# Reviewing a minibinder against a Polaromonas DUF1877 family protein

The surface this binder covers on its target, a DUF1877 family protein from Polaromonas, combines hydrophobic strand residues, a helical face bearing tryptophan and charged side chains, and loops rich in acidic and aromatic residues. Every structure and effect described here comes from comparing computed models, not from measurement.

Target sequence: MSMGARYIALHKDRLNALLSDPQASLSAFVFDDANQALITSYSLEQAWDAFRCLLEDDLPELNGGEFLQDADLGEGCFLISAPQVSSLAEQLAGFSADDLRAMFDSEQFQAADFYWENVWKENFEEISEMFAGLVTFFEGAASRDEAMLFYVG

Starting binder, 93 residues: SKEEKRRERKKTVIKNAKKAFKFIMEKLGVKDGADLDKLKSLLNNGKYSEIVNELKKYRGLPGHYFLYLIYSSLSRLAPDNEVVKKELKIFKQ

The predicted pose of the binder on its target:
């Protein structure tokens, strides 16, 4: 069984309209070629659990707030409101390279038993690259007044 | 302080486990709060093996991610608990 994770960003007003429409499908909207100019996405792929463990003490809301249990993305998805996206972007950008190294080297992270183990504990360079991509993704979404959907599946 | 950090981390792990309890109940449409309250009570009292036993009825139902989050949290709280370790191993396939 393969579980990956993805963030999908779109303007808050469009997301609200989709969530308010009982006939709308989030999956149908997100994967329709016609809508690709309206969204961006960022995949944590199989690193989602490593990032959860790396950041859970400092950014517990990174994996979203409100759970949308009936959504047709993953086994449901999480809504990250536009204000939350902006707050998380600021917090993510506030971590220095030294902060990230300290989190990576911590006993908590190195002893953790991840869903997709092993590779992540020995590859700070890849974690650091993915973290930088995550920061850029959140900052871009914040600048466009966007909300996000986060799901694992 | 190092001891303060460890206490805060334990609080975070417990909080995340309680959120995952709530999420799996929401996903499965369980409206009665009794099951949620029981799981929270077991967690507060360190009854980790009993939590695993309670969650066996959710095997094969939607919510695999949330069950993993719960077992991951339990393994951090009780790294030497054999019941928890065995169950987590199943989910990491």
């Amino acid at each position: 069984m393969s579980m990956g994770a993805r963030y999908i960003a779109l303007h808050k007003d469009r997301l609200n309209a989709l969530l308010s429409d009982p006939q709308a499908s989030l999956s149908a909207f997100v994967f329709d070629d016609a809508n690709q100019a309206l969204i961006t996405s960022y995949s944590l792929e199989q690193a989602w659990d490593a990032f959860r463990c790396l950041l859970e003490d400092d950014l517990p809301e990174l994996n979203g707030g409100e759970f949308l249990q009936d959504a047709d993305l993953g086994e449901g998805c999480f809504l990250i409101s536009a204000p939350q996206v902006s707050s998380l972007a600021e917090q993510l950008a506030g971590f220095s390279a030294d902060d990230l190294r300290a989190m990576f080297d911590s006993e908590q992270f190195q002893a953790a038993d991840f869903y997709w183990e092993n590779v992540w504990k020995e590859n700070f360079e890849e974690i650091s690259e993915m973290f930088a991509g995550l920061v850029t993704f959140f900052e871009g979404a914040a600048s466009r007044d966007e909300a996000m959907l986060f799901y694992v599946g | 302080s190092k001891e303060e950090k460890r206490r805060e981390r334990k609080k975070t792990v417990i909080k995340n486990a309680k959120k995952a309890f709530k999420f799996i109940m929401e996903k499965l449409g369980v409206k009665d709060g009794a099951d949620l309250d029981k799981l929270k009570s077991l967690l507060n009292n360190g009854k980790y093996s009993e939590i695993v036993n309670e969650l066996k009825k959710y095997r094969g139902l939607p919510g695999h991610y949330f069950l993993y989050l719960i077992y991951s949290s339990l393994s951090r709280l009780a790294p030497d608990n054999e019941v928890v370790k065995k169950e987590l191993k199943i989910f990491k396939q």

Binder helix 1 lies against target F67 and F78, helix 4 spans target E75, W48 and R52, and helix 5 meets target D113 and E117. Each set of swaps is made in the working design, meaning the best binder so far.

## Helix 5 and the aromatic center

Binding to the target under T12Y+K92N+Q93Y is predicted to be severely impaired. Beforehand, binder T12 rests on target E56, K92 forms salt bridges to target D113 and E117, and Q93 only grazes the surface. The variant has no reliable placement. Losing the positive charge may matter, but the three swaps cannot be separated.

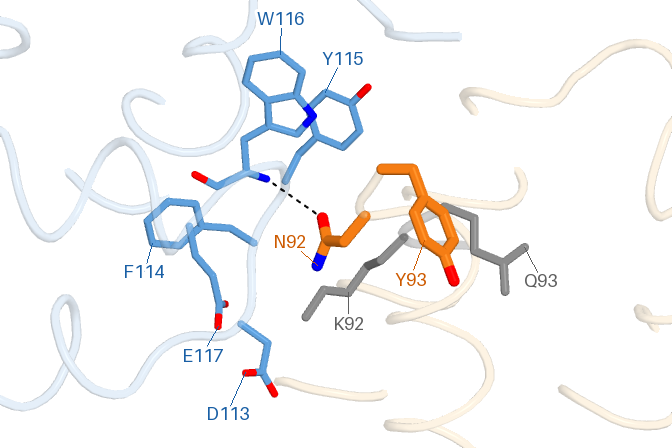
K92N and Q93Y near target D113, Y115 and E117, with old side chains gray, new ones orange and target residues blue. Dashes in these pictures mark polar contacts in a single prediction; the description keeps to bonds found in a majority of the models.

Judged against the working design, Y65A+F66Y+Q93M confers greatly diminished predicted binding. Binder Y65 normally lies against target W48 and V152, and F66 against target F67 and F78. Removing one ring and adding a hydroxyl to the other plausibly spoils this hydrophobic fit, though no dependable pose emerges to show it.

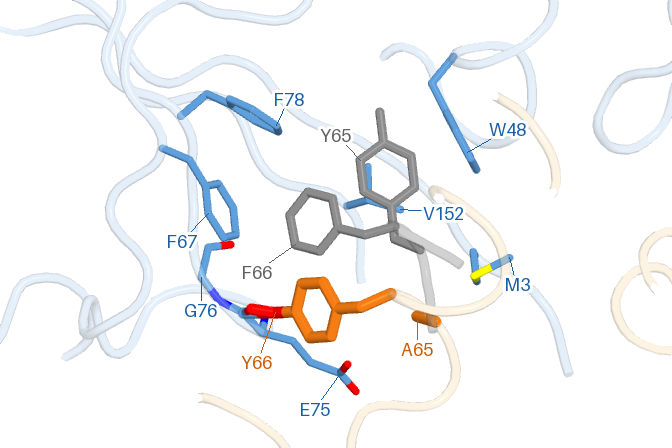
Y65A and F66Y among target W48, F67, F78 and V152.

## Helices 1 and 4

If you make K27R in this binder, predicted binding goes up, and the swap is kept. Like lysine, arginine leans on target F67 and E75 and hydrogen-bonds to the latter's backbone. Its broader charged group may suit the acidic loop, but the unchanged contacts do not explain the gain.

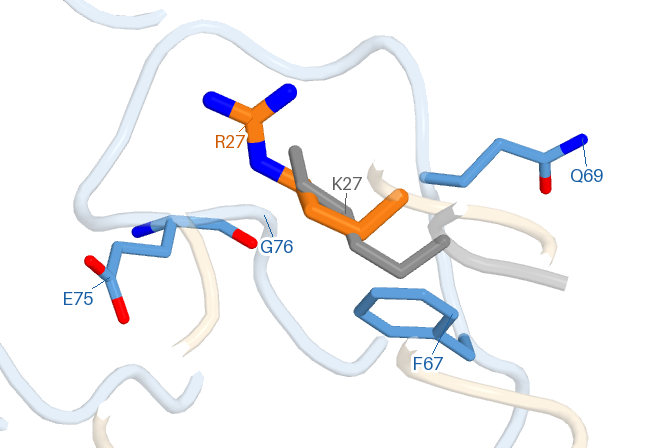
K27R beside target F67, Q69 and E75.

With S72M, the binder is expected to bind far more weakly than the working design. Binder S72 only brushes target R52 and D113, yet the methionine variant cannot be placed with confidence. A long nonpolar side chain probably fits poorly between these charged residues.

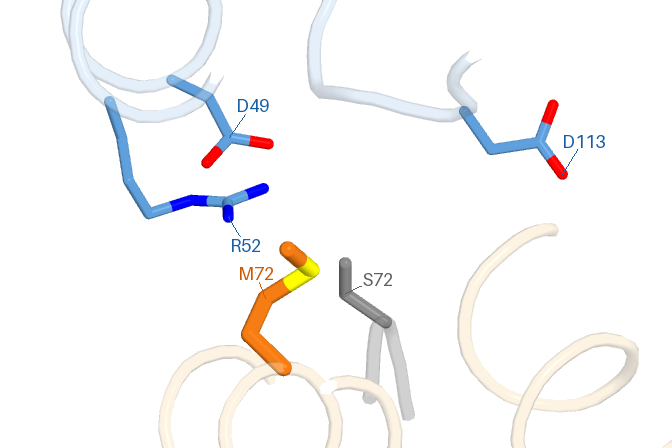
S72M with target D49, R52 and D113.

Modelled binding under Y65K+Y68K is severely impaired. Binder Y68 normally nestles against target M3, W48, D49 and Y115, hydrogen-bonding to D49 and the Y115 backbone. The swaps remove both tyrosines flanking target W48, and no convincing complex forms, perhaps because lysines bring charge where ring surface is needed.

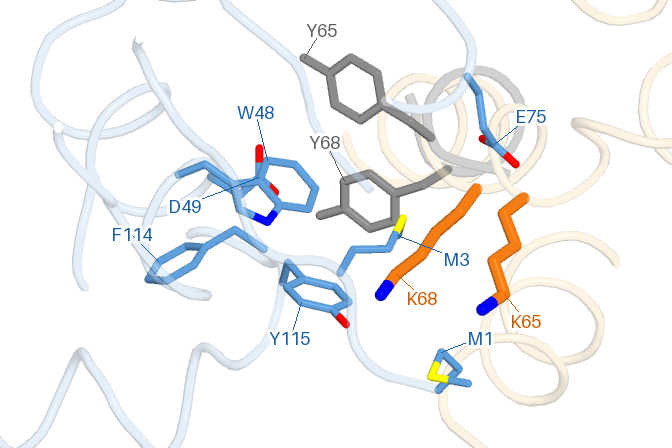
Y65K and Y68K, overlaid on the earlier pose, near target W48, D49 and Y115.

Against the working design, F23W confers improved predicted binding and is carried forward. Both rings sit on target F67 and F78, and the larger indole may cover that pair more fully. The gain comes although binder Y65 loses its backbone hydrogen bond to target E75.

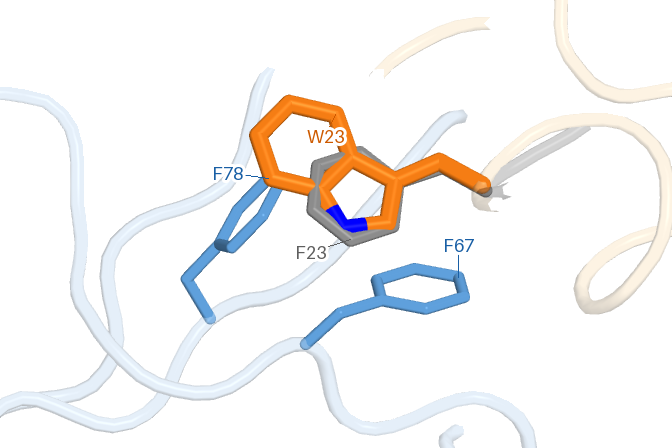
F23W against target F67 and F78.

## The rim of the interface

If you make F91K, computed binding drops sharply. Binder F91 only skims target M3 and Y115, and lysine makes no lasting contact. Nearby, binder K92 gains a hydrogen bond to the target F114 backbone while binder Q93 loses one to target Y115. These shifts hardly explain so large a loss; the ring may help hold helix 5 in place.

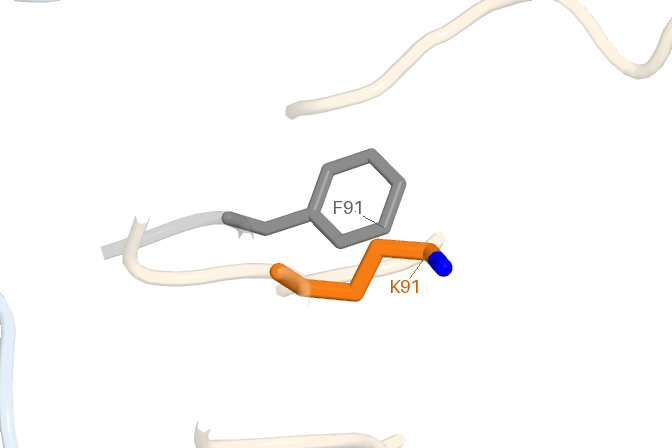
F91K, with no target residue near enough to draw.

The design with R9S+E26R+L88N is predicted to bind much more weakly than the working design. Serine gives up binder R9's salt bridge to target D57 and hydrogen bond to target Q108. Binder R26 keeps its packing on target F67 and Q69 and adds hydrogen bonds to both, while N88 gains one to target D113. The new bonds apparently do not compensate, though no single swap can be blamed.

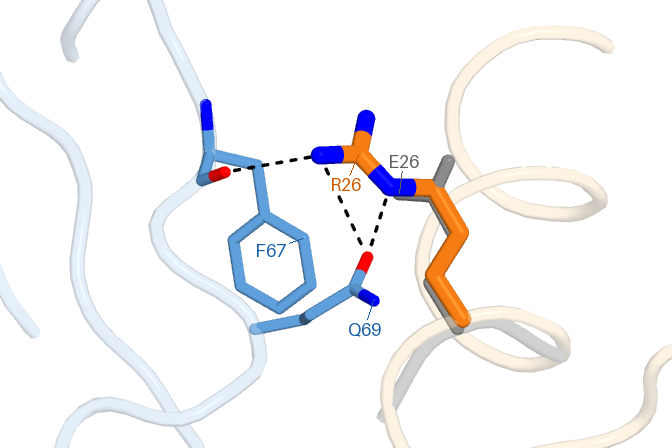
E26R beside target F67 and Q69.

Predicted binding under H64N+L88F+K92R is improved, and all three swaps join the working design. Binder N64 retains the backbone hydrogen bond to target E75, and F88 presses on target D113, which leucine scarcely reached. Binder R92 keeps the salt bridge to target E117, trading the one to D113 for packing on target D113 and F114 and a backbone-to-backbone hydrogen bond with target W116. A closer fit along this loop is a plausible cause.

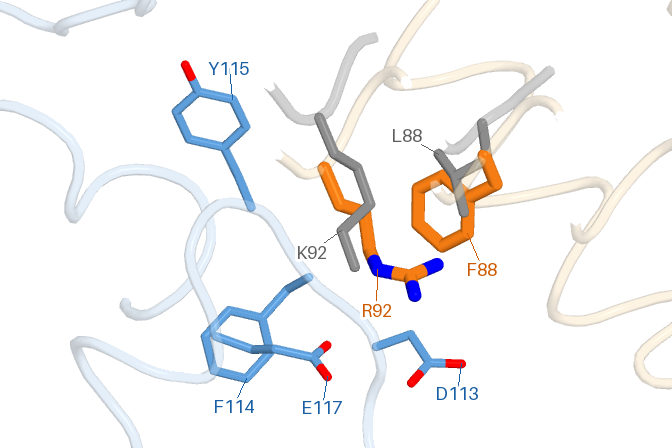
L88F and K92R near target D113, F114 and E117.

## Along helix 4

Judged against the working design, R76Q confers diminished modelled binding. Binder R76 pairs with target E56 despite the nearby positive charge of target R52. Glutamine holds neither, and binder L69 and S72 also lose their contacts with that target arginine. The salt bridge seems worth the repulsion.

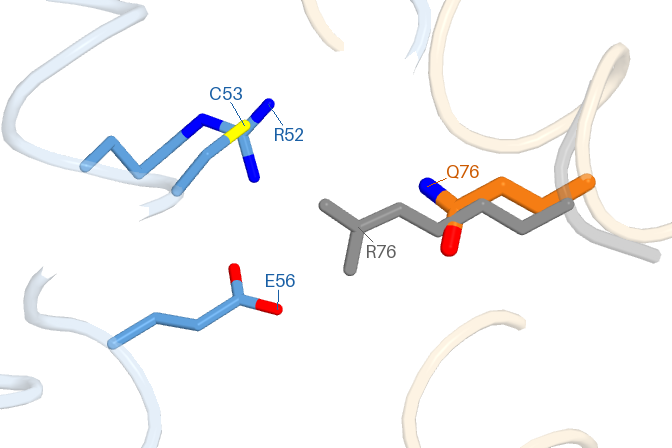
R76Q with target R52, C53 and E56.

If you make Y65M, predicted binding falls steeply. Methionine still touches target W48 and V152, so the contact partners alone do not explain the loss. This single swap suggests that the site needs a broad, rigid ring as well as hydrophobicity.

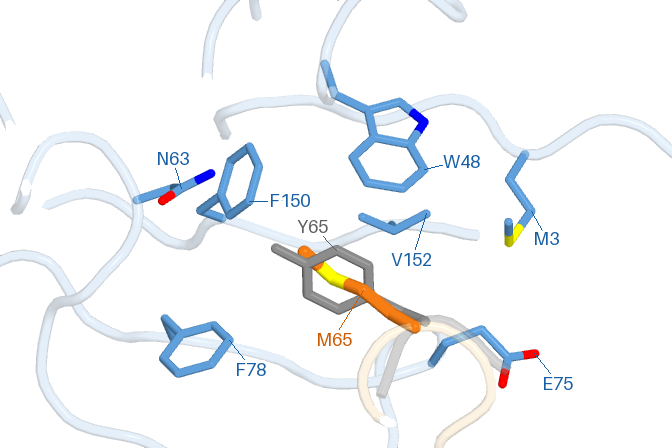
Y65M among target W48, F78, F150 and V152.

With Y65E+F66M, the binder is expected to bind far more weakly than the working design. The rings that met target W48, V152, F67 and F78 are gone, and the pose becomes uncertain. Burying a carboxylate here is probably costly, while the methionine's share is unknown.

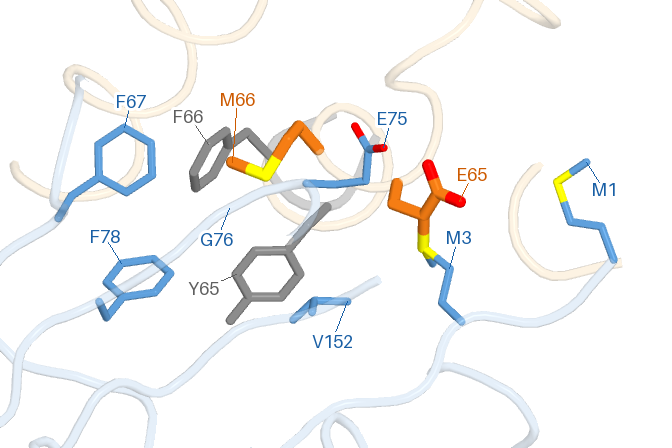
Y65E and F66M near target F67, F78 and V152.

## The target's acidic loops and neighboring aromatics

Computed binding under N64F+F88L+Q93N is greatly impaired. Binder F64 keeps its backbone bond and adds packing on target M3 and E75, while N93 remains marginal. The restored L88 hardly reaches target D113, and binder R92 loses its packing and its bond to target W116, regaining the D113 salt bridge. This suggests, without isolating it, that binder F88 supports R92's fit.

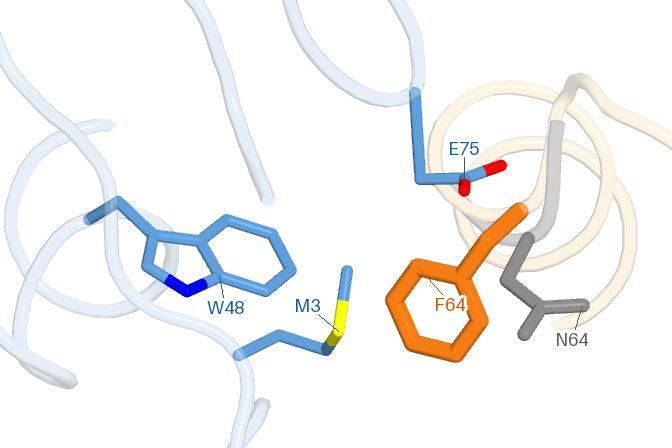
N64F beside target M3, W48 and E75.

Compared with the working design, G63V+F91W confers improved predicted binding, and both swaps stay. Their own contacts are unchanged: binder V63 bonds to target E75 through its backbone, and W91 just brushes target Y115. Binder R27, however, gains packing on target F67 and hydrogen bonds to the target Q69 and A71 backbones, so the benefit may be indirect.

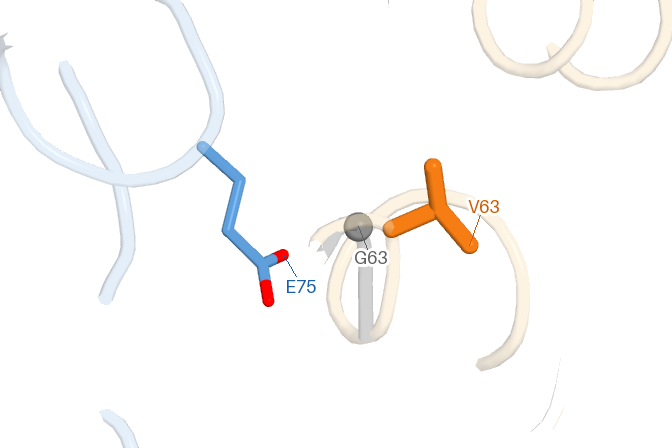
G63V next to target E75.

If you make W23M+Y68V, modelled binding goes far down. Binder M23 still meets target F67 and F78. Binder V68 touches target M3, W48 and Y115 but cannot make tyrosine's hydrogen bonds to target D49 and Y115, and binder R92 loses its bond to target W116. Reduced aromatic surface and lost polar anchors may both contribute.

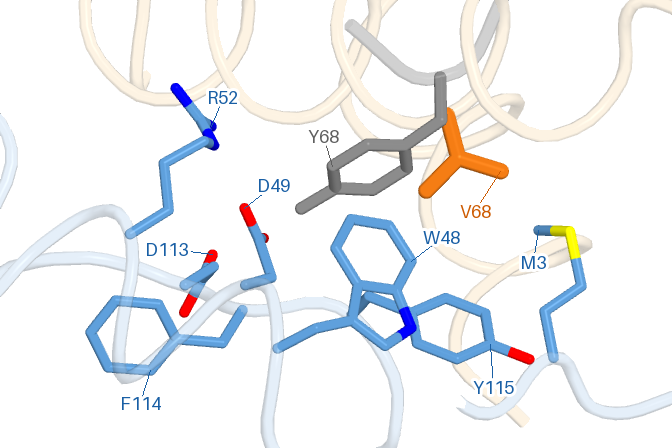
Y68V among target M3, W48, D49 and Y115.

The design with S72L+R92A is predicted to bind more weakly than the working design. Leucine forfeits serine's hydrogen bond to target R52 for only glancing contacts. Alanine keeps the backbone bond to target W116 but loses the packing on D113 and F114 and the salt bridge to E117. Either swap could account for the decline.

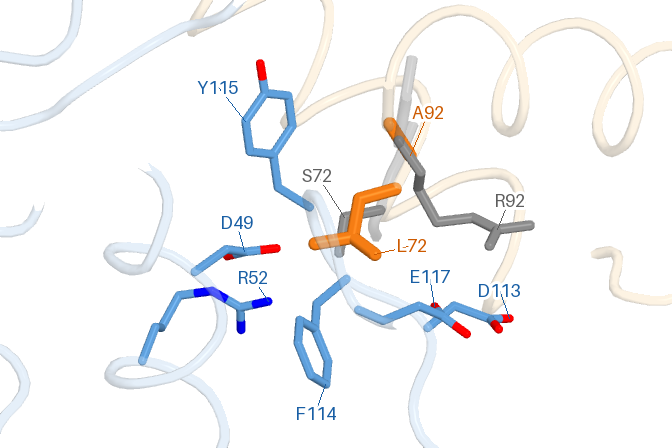
S72L and R92A near target R52, D113, F114 and E117.

Binding under E26M+V63E+F66H is predicted to be severely impaired. Beforehand, binder E26 lies on target F67 and Q69, V63 bonds to target E75, and F66 covers target F67 and F78. The variant has no trustworthy pose. An acid beside target E75 and a polar ring on the phenylalanines are both possible causes.

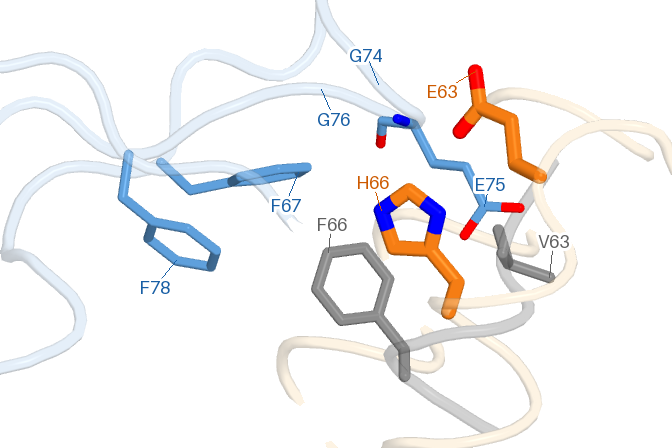
V63E and F66H, overlaid on the earlier pose, near target F67, E75 and F78.

Judged against the working design, V63Y+N64K confers diminished computed binding. Both positions keep their backbone bonds to target E75, but lysine rests on target M3 and loses asparagine's packing and additional hydrogen bond to that glutamate. Binder R27 also lets go of target E75, so the larger side chains may disturb the fit around it.

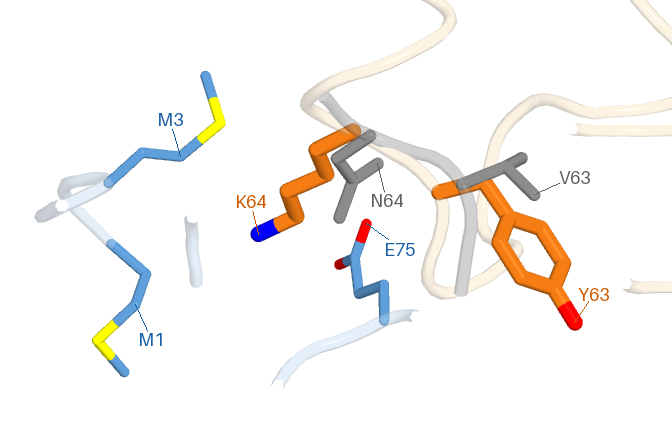
V63Y and N64K with target M1, M3 and E75.

## The interface as a whole

The best design carries F23W+K27R+G63V+H64N+L88F+F91W+K92R. It is predicted to bind far better than the starting binder, with a confidently modelled interface.

Final sequence: SKEEKRRERKKTVIKNAKKAFKWIMERLGVKDGADLDKLKSLLNNGKYSEIVNELKKYRGLPVNYFLYLIYSSLSRLAPDNEVVKKEFKIWRQ

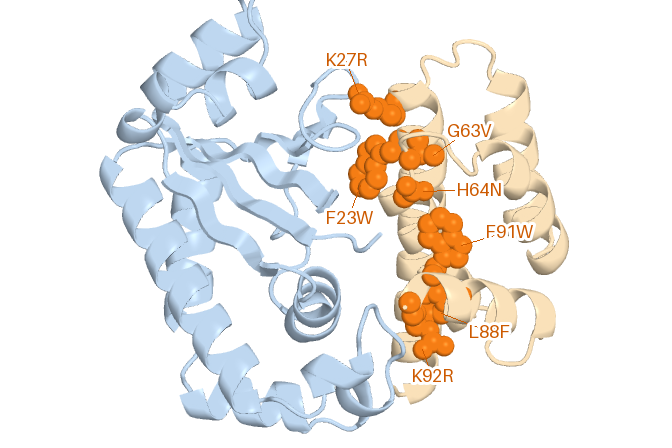
The final complex, with the target pale blue, the binder pale orange and the changed side chains as orange spheres.

The predictions favor an aromatic center: binder Y65 on target W48 and V152, Y68 hydrogen-bonded to target D49 and Y115, and W23 and F66 over target F67 and F78. Single swaps support the choices at binder positions 23 and 65, while the other two rest on combined swaps.

Around that center, they favor binder R27 and the backbone of positions 63 to 65 holding target E75, a small polar S72 beside target R52, and arginines at binder positions 9, 76 and 92 facing target D57, E56 and E117 respectively. Binder V63, N64, F88, W91 and R92 are favored as parts of combinations.

The models argue against replacing the central rings with small, flexible or charged side chains, adding bulk at binder position 72, or removing the outer salt bridges. Even binder position 91, which hardly meets the target, is predicted to do much better with a ring than with lysine.